# Side-chain replacements in an antibody Fv designed against YacC

The target is the uncharacterized protein YacC from Escherichia coli O6:H1.

Target sequence (residues cited without a prefix): YALSESEAEDMADLTAVFVFLKNDCGYQNLPNGQIRRALVFFAQQNQWDLSNYDTFDMKALGEDSYRDLSGIGIPVAKKCKALARDSLSLLAYVK

Starting Fv (heavy chain H: and light chain L:, each numbered sequentially): VH: QVQLVQSGAEVKKPGASVKVSCKASGYTFTDYSMHWVRQAPGQGLEWMGYILNLADYPSYHQNFKDRVTMTRDTSISTAYMELSRLRSDDTAVYYCARLGDEPLLRTLLGIWGQGTTVTVSS VL: DIVMSQSPSSLSASVGDRVTITCKSSQSIYYSREKKNKLAWYQQKPGKSPKLLIYWASSRASGVPDRFSGSGSGTDFTLTISSLQPEDFATYYCQQYYSPYTFGQGTKLEIK

Predicted complex (target, then binder):
């Protein structure tokens, strides 16, 4: 099945998490290529078909998600710890 | 200036394969997917699939899934579409295409190659 | 696949005429986040690649004359050319870009 709107938003949310980790949490050395492969792996684990990925303005969705994440009113250090715990393990499945 | 320049016309027999190249210039090649669209003589446009910019991850339309291979060589900014087990109804112009850059057009095929004519005849 | 059905398949008209081309989608192509339909119109002249005219069903692409307009609701969409010019004789395609991409069969607009 091609991506639903909510599934595309989930992909954008995950992109924003990795961008936040790189920009705001000290993980600036995460390779962009590995992050992109992790996004594909995430879609594959959910059995999502990426045939319509380009029909979404993923840049705009990702920017919106990043803005929302940055605006949450908890300390950056707490965001970084939770997001790293929940997301960095995905990178281990791709190289 | 963004350009997509395709390989030249091909004449093939039924059962053969064809591999069309699409050389990109004027942009960061890995930032954009490459789409392939064909058009049989006097017919409409048919989207065949793409190789997604996130990774070397092809996604093919159901009608071509068993016969098409889409690849890219990022070192020479070139995408390839190979169609095997050719039939006479594969005679068409084959286009590579990329999404546009404008914020409102980033989901539409705005940049097209010049087309490659493939003729399949006995 | 979302099937896009265009009509008519061909049309003869004179310079100065108003023409209307219709396109129907086999299912909704409405994108709820933007509250718009993912419907585009392309113009193609012989030997050339397609040129985008309309996106979001009714928005003109940059450089497209205002005699071209798009409209639609539900699954029914229309391209209108309000006063044909000599350069408008071409084939026109609608396209959905909701999941993933399908084109209508085209409408050939010929000089009468």
């Amino acid at each position: 099945y091609a991506l639903s709107e909510s599934e595309a938003e989930d992909m954008a949310d995950l992109t924003a998490v990795f961008v936040f980790l790189k920009n705001d949490c000290g993980y600036q050395n995460l390779p962009n290529g590995q992050i992109r492969r992790a996004l594909v792996f995430f879609a594959q684990q959910n059995q999502w078909d990426l045939s319509n990925y380009d029909t979404f303005d993923m840049k705009a969705l990702g920017e919106d998600s990043y803005r929302d994440l940055s605006g949450i009113g908890i300390p950056v250090a707490k965001k970084c710890k939770a997001l790293a715990r929940d997301s960095l393990s995905l990178l281990a499945y791709v190289k | 200036q963004v350009q997509l320049v395709q390989s030249g016309a091909e004449v093939k027999k039924p059962g053969a394969s064809v591999k069309v190249s699409c050389k990109a210039s004027g942009y960061t090649f890995t930032d954009y997917s490459m789409h392939w669209v064909r058009q049989a003589p006097g017919q409409g446009l048919e989207w065949m699939g793409y190789i997604l910019n996130l990774a070397d991850y092809p996604s093919y339309h159901q009608n071509f899934k068993d016969r098409v291979t889409m690849t890219r060589d990022t070192s020479i900014s070139t995408a390839y579409m190979e169609l095997s087990r050719l039939r006479s109804d594969d005679t068409a112009v084959y286009y590579c295409a990329r999404l546009g850059d404008e914020p409102l057009l980033r989901t539409l095929l705005g940049i097209w190659g010049q087309g490659t004519t493939v003729t399949v005849s006995s | 696949d979302i099937v896009m059905s265009q009509s008519p398949s061909s049309l003869s008209a004179s310079v100065g005429d108003r023409v209307t081309i219709t396109c129907k989608s086999s299912q909704s192509i409405y994108y709820s986040r933007e509250k718009k339909n993912k419907l585009a119109w392309y113009q193609q002249k012989p030997g050339k690649s397609p040129k985008l005219l309309i996106y979001w069903a009714s928005s003109r692409a940059s450089g497209v004359p205002d005699r071209f307009s798009g409209s639609g609701s539900g699954t029914d969409f229309t391209l209108t050319i309000s006063s044909l010019q000599p350069e408008d004789f071409a084939t026109y395609y609608c396209q959905q870009y909701y999941s993933p991409y399908t084109f209508g069969q085209g409408t050939k607009l010929e000089i009468k």

Every structure and outcome below reflects a computed view of the interface, not a laboratory measurement.

## 1. H:S33P, H:T107V, L:P100L

In the starting design, the first baseline, H:S33 hydrogen-bonds to D54, H:T107 lies against T55, F56 and D57, and L:P100 contacts S51 and N52. For these replacements, the predicted binding verdict is strongly unfavorable, and the baseline stands.

No reliable pose emerges. Proline lacks the hydroxyl that bonds to D54, which may contribute.

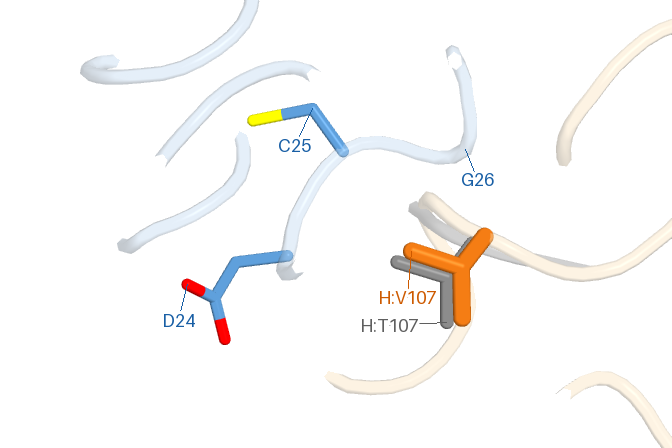
H:T107V near target D24, C25 and G26 (blue), with the old side chain gray, the new one orange and the old binder overlaid on the new pose. Here and below, any dashes link polar atoms that lie close in one sampled model; the text counts only contacts that most of the models share.

## 2. H:Y32H, H:N53D, L:E34Y

H:N53 grazes R36, while H:Y32 and L:E34 make no consistent target contact. According to the prediction, these replacements probably boost affinity, and the variant becomes the baseline.

H:D31 gains a salt bridge to R36, H:A55 also meets R36, and L:Y34 brushes A60. H:D53 sits near the like-charged D54, so the benefit may be indirect, arising from its neighbors' engagement of R36.

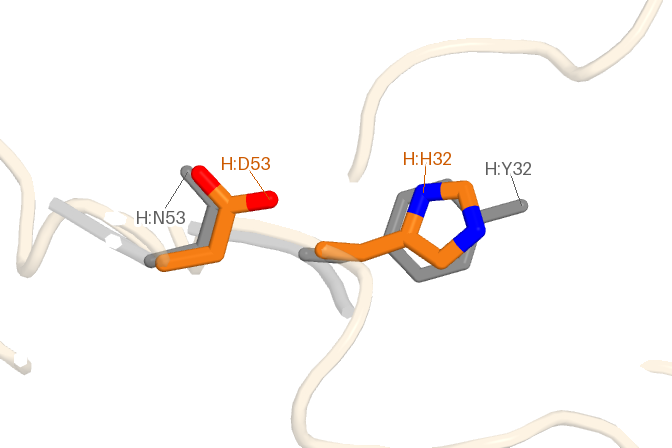
H:N53D and H:Y32H, with no target residue close enough to be drawn.

## 3. H:L105A, L:Y98H, L:S99D

H:L105 has no persistent contact. L:Y98 and L:S99 lightly touch N52 and T55, and L:Y98 also reaches E5. With the replacements in place, the binder is predicted to roughly match the baseline, which is retained.

L:H98 and L:D99 remain peripheral, which may explain the tolerance. The H:D31 salt bridge to R36 disappears without evident net cost.

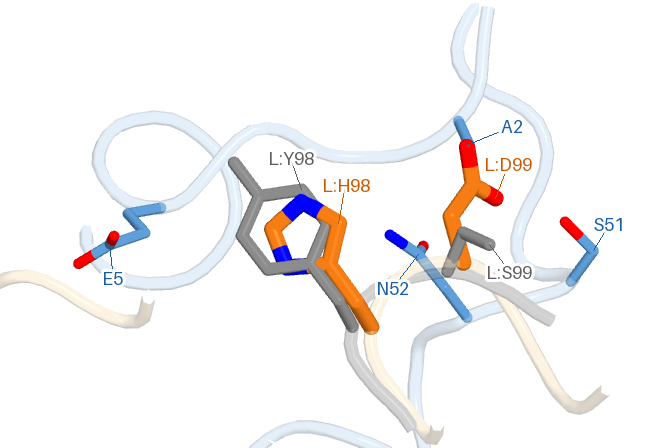
L:Y98H and L:S99D with target A2, E5, S51 and N52.

## 4. H:L104G, H:L105A, L:S99D

H:L104 skims D57, H:L105 has no regular partner, and L:S99 grazes N52 and T55. Computed against the baseline, the outcome is essentially flat for binding, and nothing is carried forward.

H:G104 loses touch with the target, L:D99 brushes A2, S51 and N52, and L:Y101 gains a hydrogen bond to the D54 backbone. Both leucine side chains appear dispensable.

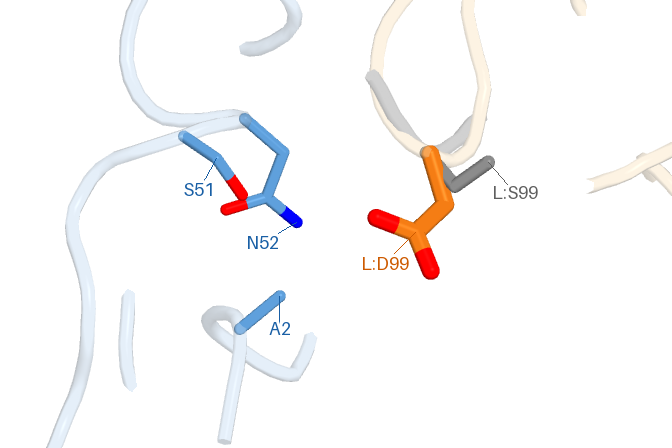
L:S99D with target A2, S51 and N52.

## 5. H:L54F, H:L99P, L:S99Y

H:L54 nestles among the helical residues R36, L39, V40 and Y53, H:L99 rests on D54, and L:S99 skims N52 and T55. The modelled binding verdict is strongly unfavorable, so the baseline stays.

H:F54 misses L39 and H:P99 scarcely reaches D54, although L:Y99 settles against S51, N52 and T55. H:H35 also stops packing against D54. A poorer fit of the phenyl ring, or loosening around D54, could be responsible.

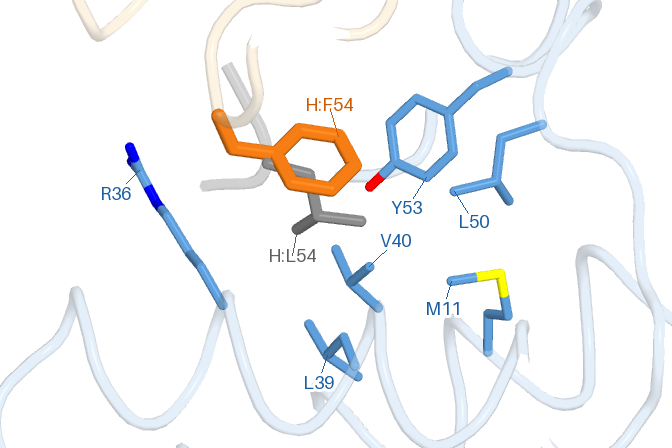
H:L54F with target R36, L39, V40 and Y53.

## 6. H:D31Y, H:Y50K, H:L99E

H:D31 pairs with R36, and H:L99 contacts D54. H:Y50 lies against S51 and D54 and hydrogen-bonds to the backbone of L50, Y53 and D54. By the prediction, these replacements probably lower affinity greatly, and they are dropped.

The pose is too uncertain to assign contacts. Plausible costs include removing the H:Y50 ring and placing a carboxylate near D54.

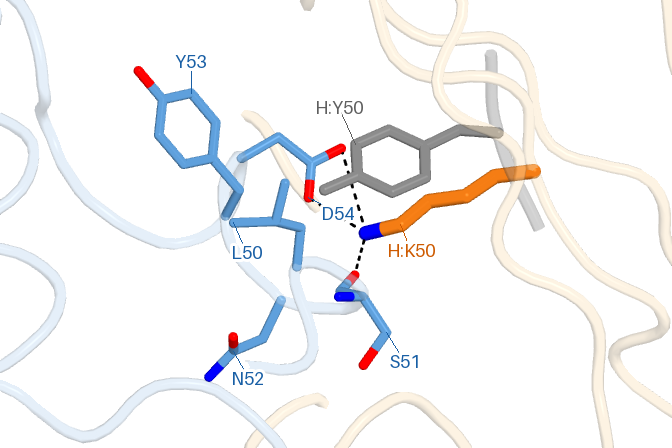
H:Y50K with target L50, S51, N52, Y53 and D54.

## 7. H:D53Y, H:R106Y

H:D53 lies near the acidic D54. H:R106 forms a salt bridge to D57 but also abuts the positive K59. With both tyrosines in place, the binder is predicted to slightly outperform the baseline, and it takes over that role.

H:Y53 rests against R36 and target Y53, and the H:T30 backbone bonds to R36. H:Y106 still contacts D57, without the salt bridge. Added packing and relief of charge repulsion may narrowly outweigh that loss.

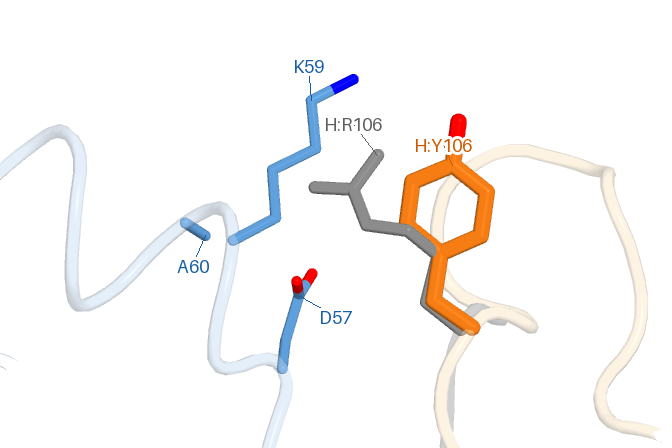
H:R106Y with target D57, K59 and A60.

## 8. H:Y53D, L:Y98H, L:S99D

H:Y53 contacts R36 and target Y53, the L:Y98 backbone bonds to N52, and L:S99 grazes A2, N52 and T55. The computed outcome is strongly negative for binding, leaving the baseline unchanged.

H:D53 again sits near D54, and R36 loses its bonds to H:T30 and H:D31. The L:H98 backbone bonds to T55 instead of N52. Because variant 3 tolerates the same light-chain pair, H:Y53D is the likelier cause, though the backgrounds differ.

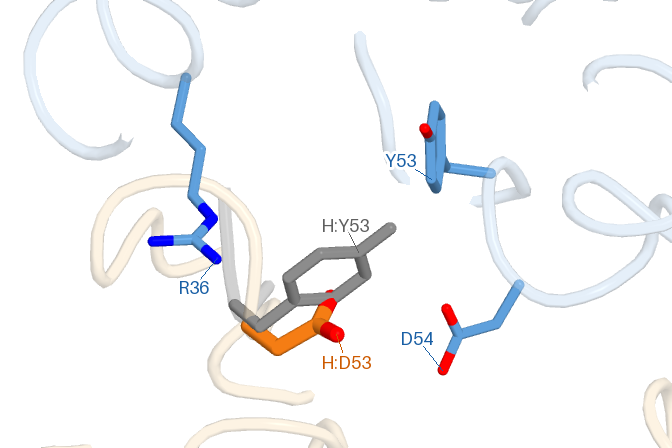
H:Y53D with target R36, Y53 and D54.

## 9. H:P58T, L:Y98H

H:P58 has no lasting target contact, while L:Y98 bonds to N52 through its backbone. For this pair, the predicted binding verdict is unfavorable, and the baseline holds.

H:T58 remains uninvolved, and L:H98 only brushes N52 and T55. H:Y50 loses its bond to the target Y53 backbone, and H:L54 leaves V40. The proline may help shape CDR-H2, but its effect is not isolated.

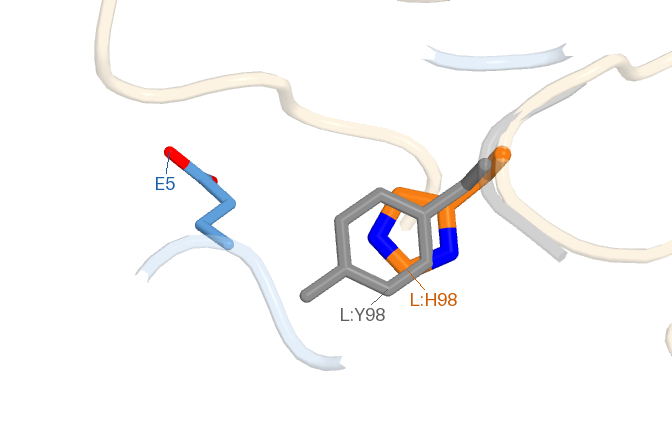
L:Y98H with target E5.

## 10. H:T30E, H:S33K, L:Y34M

The H:T30 backbone bonds to R36, H:S33 bonds to D54, and L:Y34 skims A60. The prediction is that these replacements probably reduce affinity sharply, and none is kept.

The binder has no dependable placement. Lysine complements D54 in charge but may be too long for the serine's space. As in variant 1, the accompanying replacements prevent firm attribution.

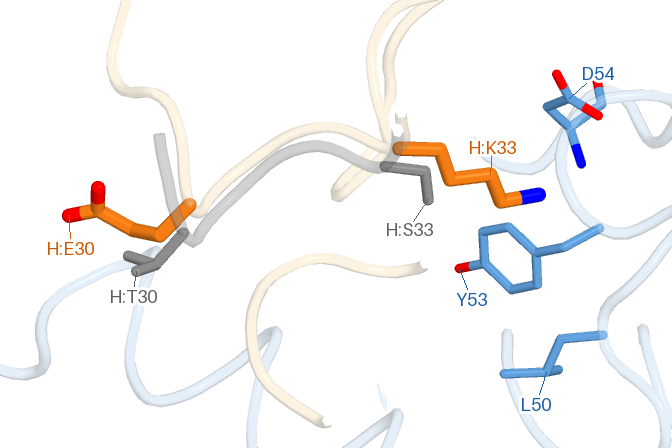
H:S33K and H:T30E with target L50, Y53 and D54, the old binder overlaid on the new pose.

## 11. H:Y50T, H:L54V, L:Y31N

H:Y50 bonds to the L50 and Y53 backbone and contacts S51 and D54. H:L54 meets R36, L39, V40 and Y53, and L:Y31 leans on E5 and F56. With these smaller residues, the binder is predicted to fall far below the baseline, which remains.

H:T50 no longer holds the target, H:V54 misses L39, and L:N31 trades packing for a hydrogen bond to E5. The shorter side chains probably leave the interface underfilled.

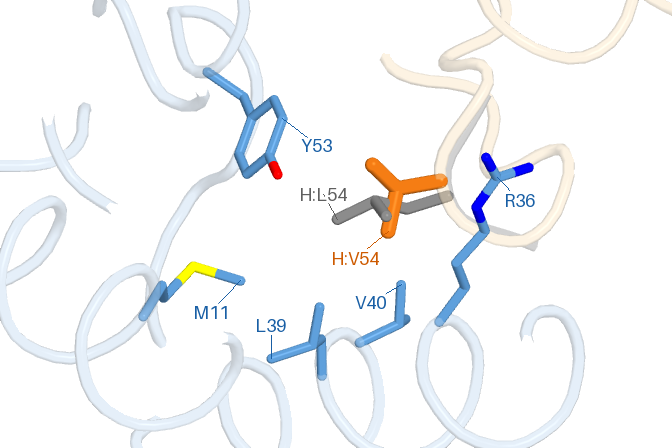
H:L54V with target R36, L39, V40 and Y53.

## 12. H:L99Y, L:S32Y, L:K38L

H:L99 contacts D54, L:S32 bonds to E5 through both side chain and backbone, and L:K38 bonds to the T55 backbone. Computed against the baseline, the outcome is strongly negative for binding, and the variant is discarded.

H:Y99 still meets D54, but L:Y32 keeps only the backbone bond and L:L38 disengages. L:R33 loses its bond to E5 and its salt bridge to D64. Erosion of this polar CDR-L1 network is a likely explanation.

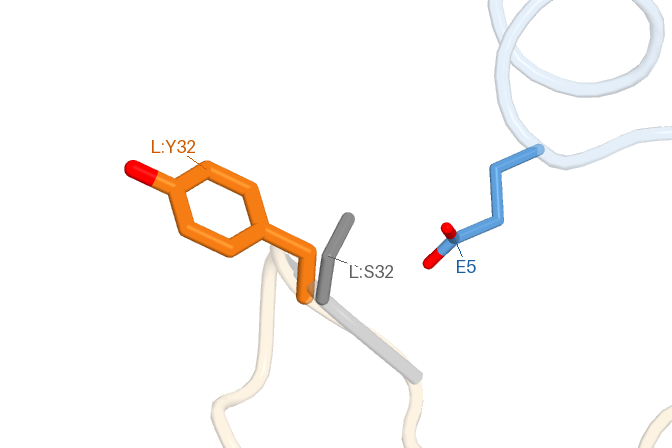
L:S32Y with target E5.

## 13. H:Y53N, H:Y106R, H:T107V

H:Y53 lies against R36 and target Y53, H:Y106 against D57, and H:T107 against T55, F56 and D57. Here the modelled binding verdict is unfavorable, so the baseline is kept.

H:N53 only grazes R36, and the H:T30 bond to R36 disappears. H:R106 restores the D57 salt bridge, while H:V107 preserves the threonine's packing. A looser hold on R36 may explain the decline, although losing the threonine hydroxyl could also matter.

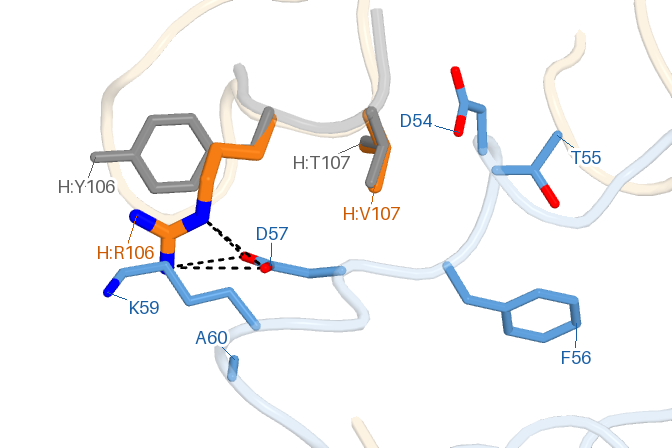
H:T107V and H:Y106R with target T55, F56, D57 and K59.

## 14. H:D31Y, H:H35T, H:T107E

H:D31 pairs with R36, H:H35 bonds to and presses against D54, and H:T107 contacts T55, F56 and D57. As modelled, these replacements probably lower affinity greatly, and the baseline continues.

No trustworthy pose is available. Removing partners of R36 and D54 while adding an acid near D57 could all contribute.

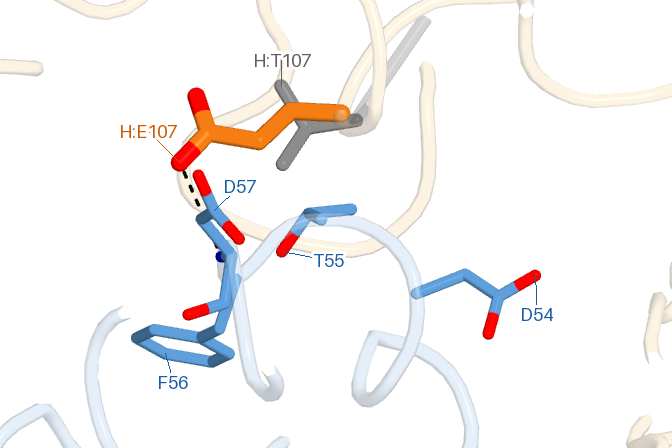
H:T107E with target D54, T55, F56 and D57.

## 15. H:Y106R, L:Y98H, L:S99D

H:Y106 contacts D57, the L:Y98 backbone bonds to N52, and L:S99 brushes A2, N52 and T55. With these replacements, the binder is predicted to slightly outperform the baseline, and all are adopted.

H:R106 regains the D57 salt bridge despite the nearby K59, while L:H98 and L:D99 make only glancing contacts. Unlike variants 8 and 13, this one combines H:Y53 with H:R106, suggesting value in engaging R36 and D57 together.

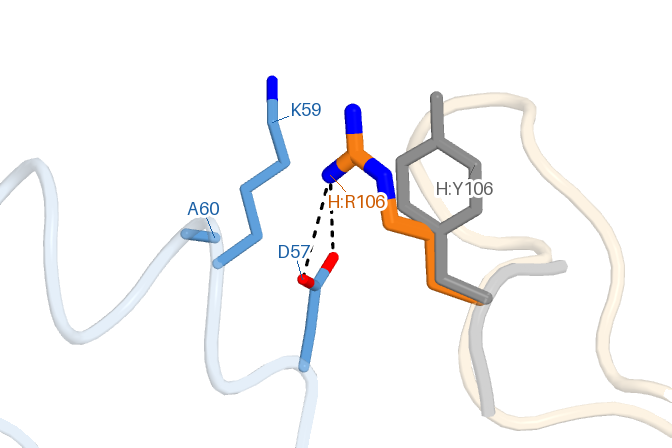
H:Y106R with target D57, K59 and A60.

## Final design and target preferences

Variant 15 is the best design overall, with a confidently modelled interface and far better predicted binding than the start. Its net replacements are H:Y32H, H:N53Y, L:E34Y, L:Y98H and L:S99D.

Final sequence: VH: QVQLVQSGAEVKKPGASVKVSCKASGYTFTDHSMHWVRQAPGQGLEWMGYILYLADYPSYHQNFKDRVTMTRDTSISTAYMELSRLRSDDTAVYYCARLGDEPLLRTLLGIWGQGTTVTVSS VL: DIVMSQSPSSLSASVGDRVTITCKSSQSIYYSRYKKNKLAWYQQKPGKSPKLLIYWASSRASGVPDRFSGSGSGTDFTLTISSLQPEDFATYYCQQYHDPYTFGQGTKLEIK

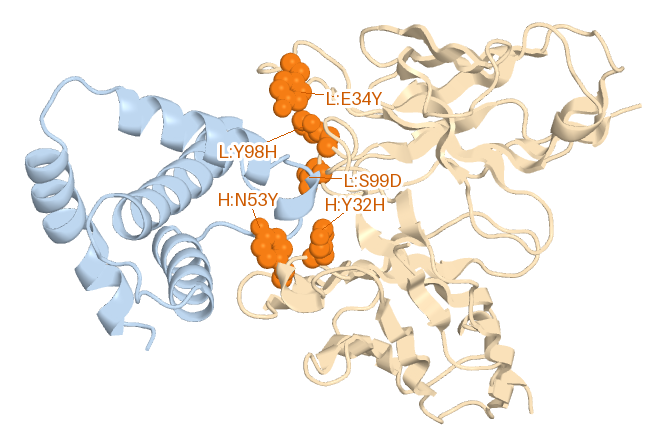
The final complex, with the target pale blue, the binder pale orange and side chains that differ from the start as orange spheres.

Because replacements come in groups, preferences at single positions are inferences. The predictions favor surrounding D54 with a small hydrogen-bonding H:S33, a polar H:H35, an aromatic H:Y50 and an aliphatic H:L99. Along the R36 helix, they favor an acidic H:D31, an aromatic H:Y53 and H:L54, whose leucine reaches L39 where phenylalanine and valine do not.

Near T55 to D57, they favor the compact H:T107, the hydrogen-bond donor L:K38 and, tentatively, a basic H:R106. The acidic E5, E9 and D64 are served by the L:Y31 ring, the L:S32 hydroxyl and the L:R33 charge. H:L104 and H:L105 appear to tolerate trimming.

The predictions disfavor combinations that crowd D54 or strip its partners, shrink the packing side chains, exchange H:Y53 for aspartate or asparagine, or dismantle the CDR-L1 hydrogen bonds.